Engineer: This site mixes greasy side chains with acidic and basic ones, across helices and nearby loops. How does a binder cover the greasy parts without stranding a charge away from water? The target is a DUF7344 domain-containing protein from Natrinema, possibly just one domain of it, and the binder is a nanobody.

Target: MRQPHSTHLETDTVFAILSNPTDRSVVRYLCTVRETTVRELARQIATSERNDAPSEAGPTARPAVVTALHHNHLPRLDTHAVVSYDDSADNVTRGANFEEIEAFVEPLEARHVE

Starting nanobody: QVQLVESGGGPVEAGGSLRLSCAASGRISRNLVMAWFRQAPGKEREFLSVLFLRSGLASIADSVKGRFTMSRDPAKITVYLQMNGLKPEDTAVYYCAAVDILRSNNVFPAEEYDDWGQGTQVTVSS

In silico complex, binder last:
């Protein structure tokens, strides 16, 4: 069966993204900035995943996280149009389906840890 | 911190239907995820479905997709598992579980869930 490309996220895809910490962190960060780089995402994810007191100098991007973003998470999110990933420009922006996932993530980001 | 009470289990004939309910109370996070698991004697807990309470977004395990559906009552902190076409193999204790999605790394394994109900028995006779 050949169907037109869907501009909507399937429910299972939305839930898979929300339940994946790395995917969730990518989406969460793009809720606060409209454009970023793979290295900046890796820095943000390293900080969030450790959940440690912030380092004064800021965290460096971990090579394994950069690799996973570059080869796994960002291509997959791009396939679903959640992000627009330009590998050649090291540029990540919101994709056509970002607003669908944003509705689930934006309120999460507004929560502060007590 | 979340208290969970399952109800709706019981005996049922093969081919029949049951609707399980899980009422949540206590400290309810806006980011609460609620899930159904089941455990047959001598087996590990099996994931059945998960629902993000705020939106009603749900995912159903492939093994029961088409027969089971998960839903919520938007006016209550209650989720449901509608079970149709029941088979003797569905005989198990059914558990409701909950976790805050921000505290989870993965919502599918049972060990990721903080709060559990006591379970409700479903027995399907042939």
């Amino acid at each position: 069966m050949r169907q037109p490309h869907s501009t909507h996220l399937e429910t299972d895809t939305v839930f898979a993204i929300l339940s994946n910490p790395t995917d969730r962190s990518v989406v969460r960060y793009l809720c606060t900035v409209r454009e970023t780089t793979v290295r900046e995402l890796a820095r943000q994810i390293a900080t969030s995943e450790r959940n440690d007191a912030p380092s004064e100098a800021g965290p460096t991007a971990r090579p394994a996280v950069v690799t996973a973003l570059h080869h796994n998470h960002l291509p997959r999110l791009d396939t679903h149009a959640v992000v627009s990933y330009d590998d050649s420009a090291d540029n990540v922006t919101r994709g056509a389906n970002f607003e669908e996932i944003e509705a689930f993530v934006e309120p999460l980001e507004a929560r502060h840890v007590e | 911190q979340v208290q969970l009470v399952e109800s709706g289990g019981g005996p049922v004939e093969a081919g029949g239907s049951l609707r399980l309910s899980c009422a949540a109370s206590g400290r309810i996070s806006r980011n609460l995820v609620m899930a159904w698991f089941r455990q047959a004697p001598g087996k590990e807990r099996e994931f059945l479905s998960v629902l993000f309470l705020r939106s009603g977004l749900a995912s159903i395990a492939d093994s029961v997709k088409g027969r089971f559906t998960m839903s919520r009552d938007p006016a209550k902190i209650t989720v449901y598992l509608q079970m149709n076409g029941l088979k003797p193999e569905d005989t198990a204790v059914y558990y409701c579980a909950a976790v805050d999605i921000l505290r989870s790394n993965n919502v599918f394994p049972a060990e990721e869930y903080d709060d559990w109900g006591q379970g409700t028995q479903v027995t399907v006779s042939s």

Analyst: Every structure and outcome here is a computed prediction, untested by experiment. Numbering runs sequentially along each chain, with no antibody scheme. Each step is compared with the template, the best design so far.

Engineer: What do V33P in CDR1 and L57P in CDR2 do?

Analyst: They are predicted to impair binding severely, leaving no reliable pose. V33 only grazes target F15, but L57 lies against target T11, V14, F15 and F104. Proline may sacrifice that coverage or distort either loop.

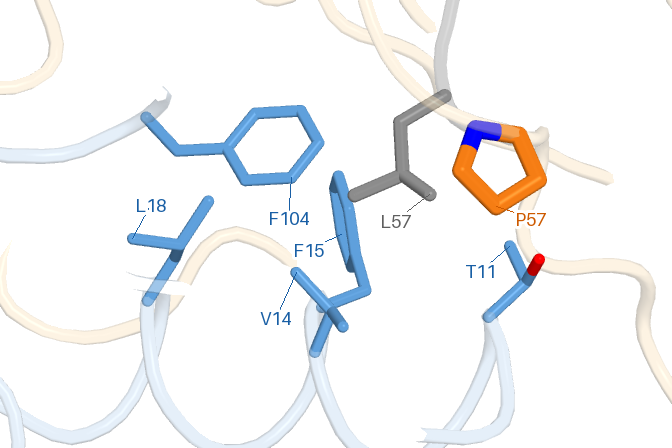
L57P laid onto the earlier pose near target T11, V14, F15 and F104, with the old side chain gray, the new one orange and the target blue. In every panel, a dashed line is a polar contact in that particular model; some don't hold up in repeat predictions, and the text doesn't count them.

Engineer: And N31I in CDR1 with F52N in CDR2?

Analyst: That pair is expected to reduce affinity, and its placement is uncertain. N31 touches target L108, while F52 covers target F15 and F104. Polar asparagine seems a poor partner for those rings, though either swap could be responsible.

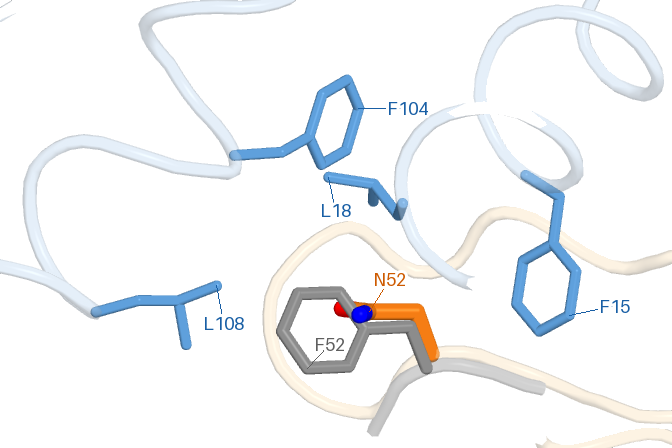
F52N laid onto the earlier pose, beside target F15 and F104.

Engineer: What about V33I alone?

Analyst: It is predicted to improve binding and enters the template. Where valine just brushes target F15, isoleucine rests against it, its extra carbon probably filling a small gap.

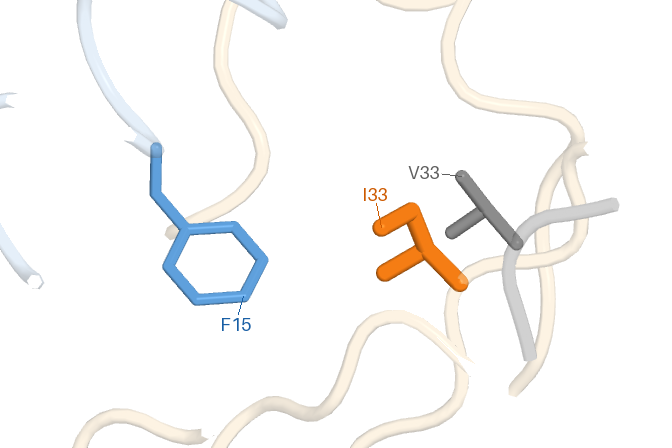
V33I beside target F15.

Engineer: How does N31G fare with L102F in CDR3?

Analyst: Together they are predicted to destabilize the complex greatly, and no dependable pose emerges. Both original residues touch target L108, and L102 also meets target R24, including through a backbone hydrogen bond. Glycine may loosen CDR1, or the ring may fit badly.

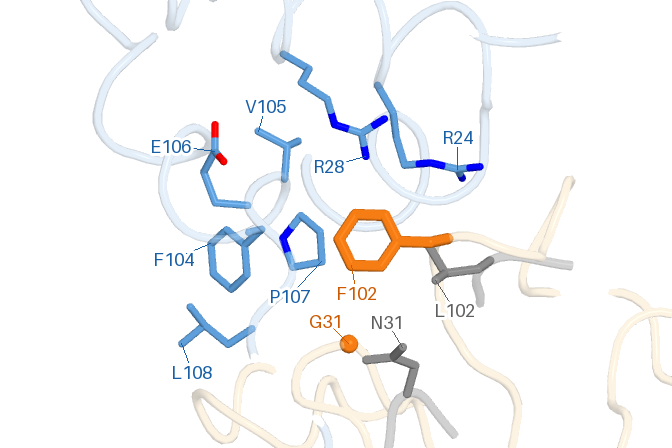
L102F and N31G, with target R24, R28 and L108.

Engineer: Suppose the only swap is L102Y.

Analyst: That is predicted to diminish binding. Tyrosine lies against target R24 and R28 but gives up leucine's backbone bond to R24. Binder residues 31, 101 and 102 all leave target L108, and binder V107 loses its backbone bond to target S19. The bulkier ring seems to displace CDR3.

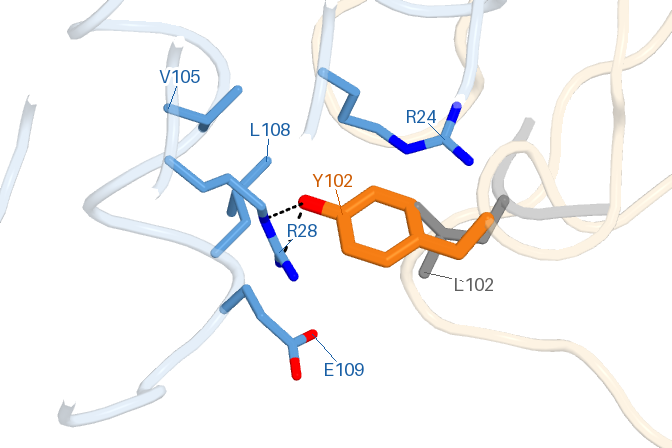
L102Y among target R24, R28 and L108.

Engineer: And L102Y with L32Y in CDR1?

Analyst: Affinity is expected to fall sharply, with no trustworthy pose. L32 has no lasting target contact, so the added harm beyond L102Y alone may come from disturbing CDR1's shape.

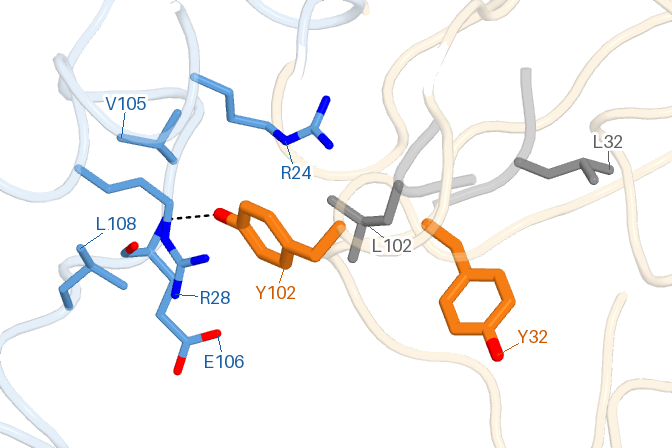
L102Y and L32Y, with target R24, R28 and L108.

Engineer: Next are L51V in CDR2 and S104N in CDR3.

Analyst: These are predicted to impair binding badly, and the model cannot place the nanobody with confidence. L51 skims target F15, and binder S104 skims target S19, P21 and R24. Such light contacts don't explain the loss.

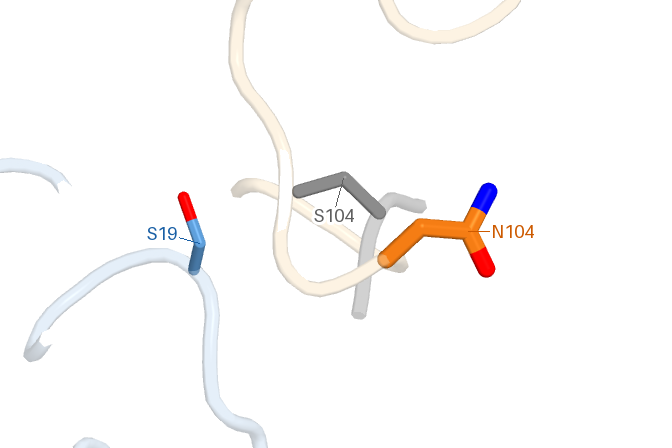
S104N near target S19.

Engineer: What happens when S29P in CDR1 accompanies L102Y?

Analyst: This step is predicted to destabilize the complex. Position 29 stays off the target. Tyrosine hydrogen bonds to the backbone of target E106, and binder S55 meets target F104, but the losses at target R24, L108 and S19 seen with L102Y alone recur.

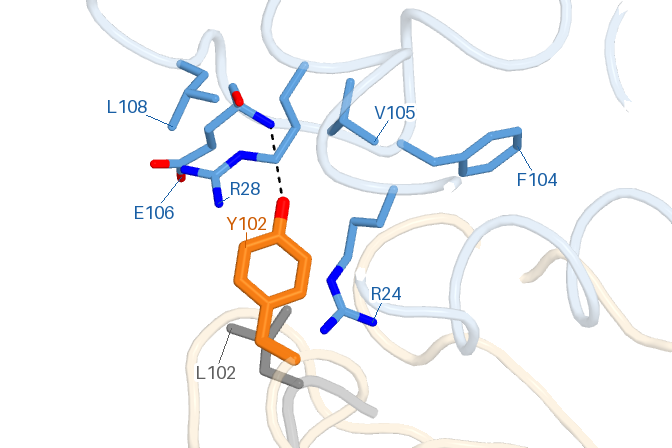
L102Y with target R24, R28, E106 and L108.

Engineer: How about L57I in CDR2 and N106Y in CDR3?

Analyst: A large drop in affinity is expected, with no settled pose. Isoleucine branches nearer the backbone and may not match leucine's fit against target T11, V14, F15 and F104. Alternatively, tyrosine may crowd target S19, which binder N106 only brushes.

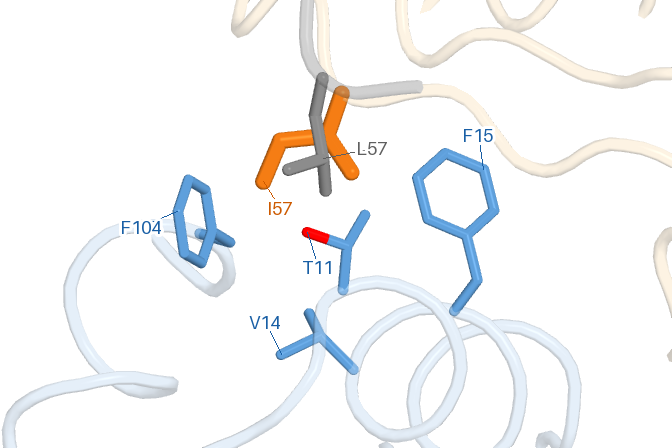
L57I with target T11, V14, F15 and F104.

Engineer: And F52M in CDR2 with E112D in CDR3?

Analyst: They are predicted to boost binding, so both join the template. F52 by now contacts only target F15, whereas methionine also reaches target F104, as does binder S55. A flexible hydrophobic chain plausibly fits the rings better. Position 112 stays off the target, but an indirect contribution remains possible.

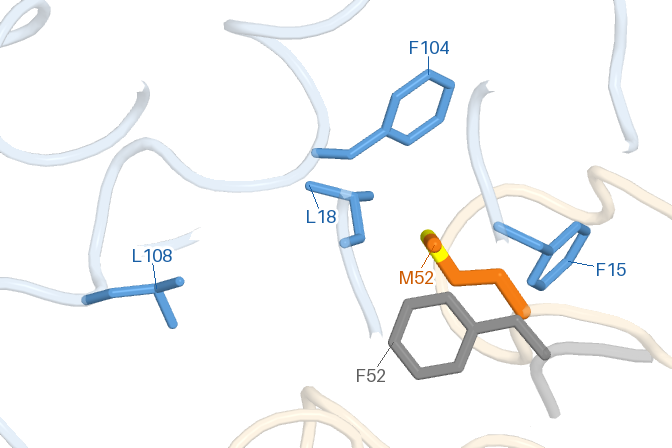
F52M beside target F15 and F104.

Engineer: What does V50M do in CDR2?

Analyst: It is predicted to impair binding. Both side chains touch target F15, but binder A58 loses its backbone bond to target T11, S59 leaves T11, and V107 loses its bond to target S19. The longer chain may wedge the surfaces apart.

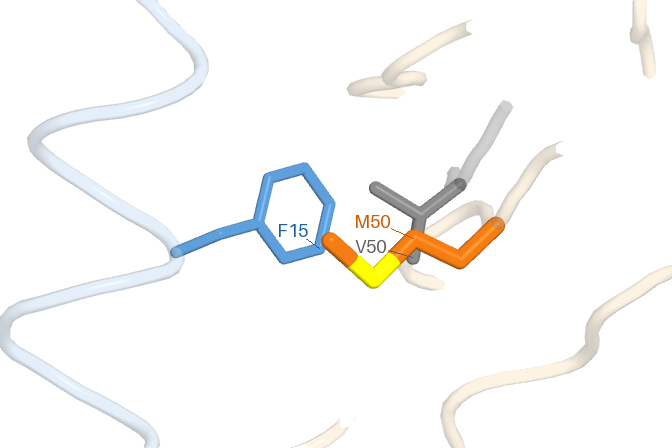
V50M beside target F15.

Engineer: What about R54N in CDR2 with L102F?

Analyst: The combination is expected to reduce affinity. Asparagine drops arginine's contact with target P107. Phenylalanine keeps leucine's backbone bond to target R24 and its contact with target L108, and also leans on R24. These contacts don't settle which swap is at fault.

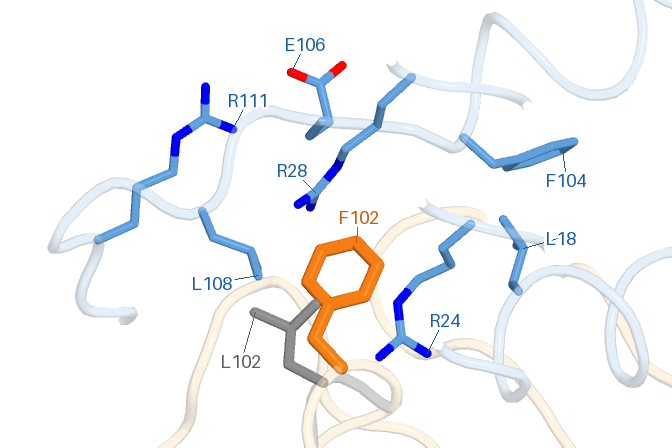
L102F with target R24, R28 and L108.

Engineer: And I101L with P109K, both in CDR3?

Analyst: These are predicted to stabilize the complex and are carried forward. Leucine keeps isoleucine's contacts with target L18 and S19 and its backbone bond to target R24. Position 109 stays off the target. Elsewhere, binder R30 and R54 gain salt bridges to target E106, so either swap may subtly reposition the loops.

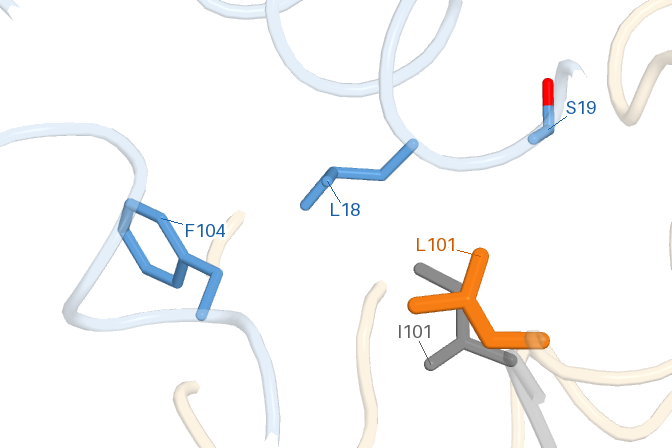
I101L beside target L18 and S19.

Engineer: Suppose L101I restores isoleucine, together with S104G.

Analyst: That is predicted to diminish binding steeply. Isoleucine holds target L18 but leaves S19. Glycine keeps the backbone bond to target R24 but lacks serine's side-chain bond. Binder I33 and N105 gain contacts with target F15 and P21, respectively, yet the R54 salt bridge and A58's backbone bond disappear. Losing the hydroxyl may matter, though it isn't isolated.

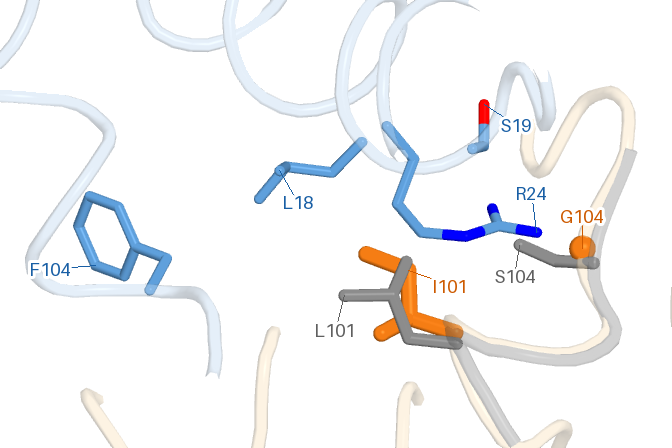
L101I and S104G with target L18, S19 and R24.

Engineer: What about S59E in CDR2 with S104D?

Analyst: They are predicted to destabilize the complex severely, leaving its pose unresolved. S59 sits against target T11, D12 and F15, where glutamate could be repelled by D12. Aspartate might attract target R24, yet fail to reproduce serine's hydrogen bonding to it.

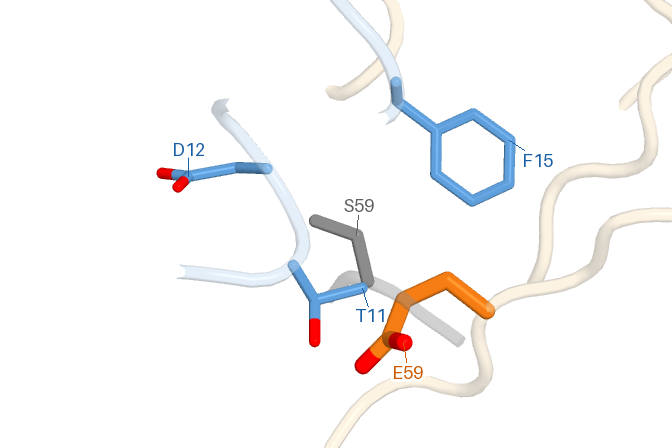
S59E with target T11, D12 and F15.

Engineer: And L51I alone?

Analyst: Affinity is expected to stay about the same, and the template stands. Either isomer only grazes target F15. The salt bridge from binder R54 to target E106 disappears without evident cost.

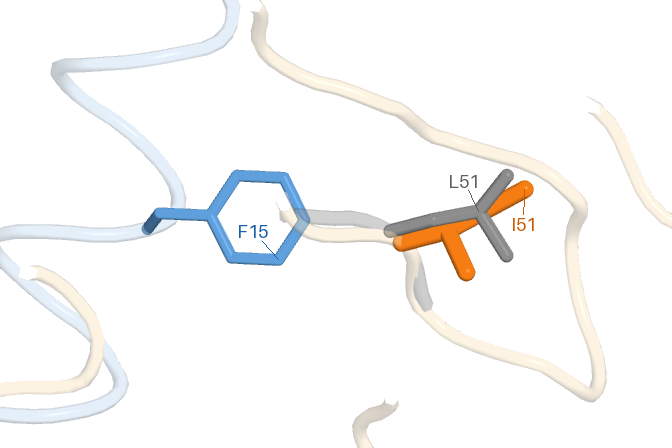
L51I near target F15.

Engineer: What does R54H do?

Analyst: It is predicted to leave binding essentially unchanged, so arginine stays. Histidine loses the salt bridge to target E106, and binder R30 no longer nestles against E106. The R54 bridge therefore seems dispensable, perhaps because water competes for it.

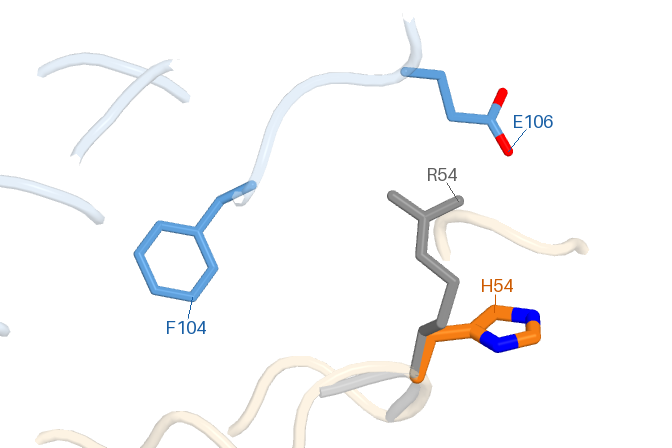
R54H near target F104 and E106.

Engineer: How does F108M in CDR3 fare?

Analyst: The swap is predicted to impair binding. Binder F108 covers target D12, F15 and A16, while methionine scarcely reaches F15. Binder S59 gains a hydrogen bond to D12 but loses its snug fit against T11 and D12, and A58's backbone bond goes. The broad ring probably supports this edge of the interface.

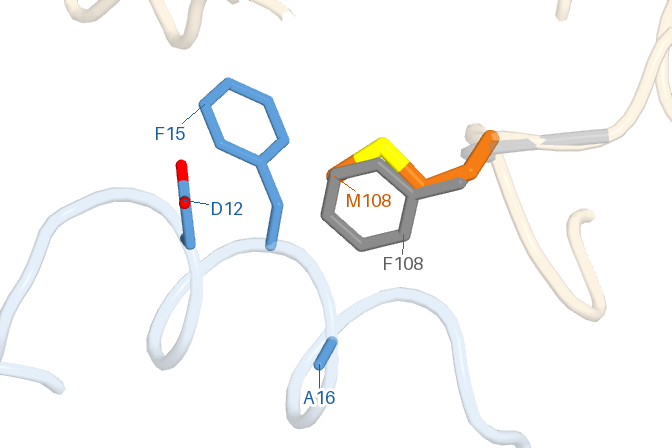
F108M with target D12, F15 and A16.

Engineer: Which design is best overall?

Analyst: The template carrying V33I, F52M, I101L, P109K and E112D. It is predicted to improve binding greatly over the start, with a confidently modelled interface.

Final nanobody: QVQLVESGGGPVEAGGSLRLSCAASGRISRNLIMAWFRQAPGKEREFLSVLMLRSGLASIADSVKGRFTMSRDPAKITVYLQMNGLKPEDTAVYYCAAVDLLRSNNVFKAEDYDDWGQGTQVTVSS

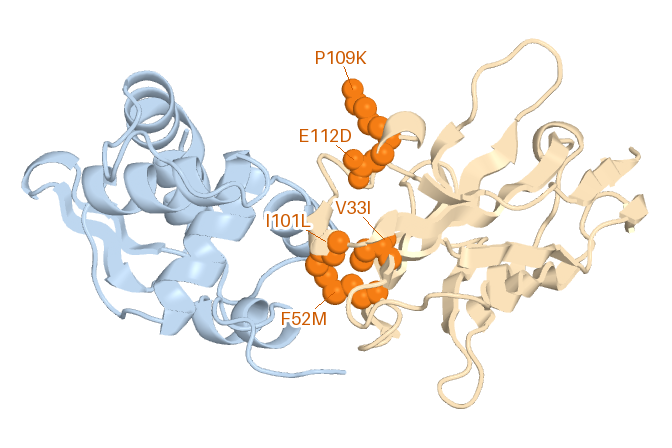
The whole final complex, with the target pale blue, the binder pale orange and side chains that differ from the start as orange spheres.

Engineer: So what does this target want from a binder?

Analyst: The predictions favor a fitted hydrophobic cover over target F15 and F104: compact V50, flexible M52, L57 and aromatic F108, with isoleucine preferred to valine at 33. Binder L101 and V107 extend that cover to target L18 and S19.

They also favor hydrogen bonds around it, from the backbones of binder L101, L102 and S104 and the S104 hydroxyl to target R24, from binder N105 and V107 to target S19, and from binder A58 to target T11. Binder R30 pairs with target E106 and E114, while R54's charge appears optional.

They disfavor methionine at binder positions 50 and 108 and tyrosine at 102. Paired swaps give weaker grounds for avoiding phenylalanine at 102, proline at 33 or 57, a polar residue at 52, an acid at 59, and replacements for leucine 57 or serine 104.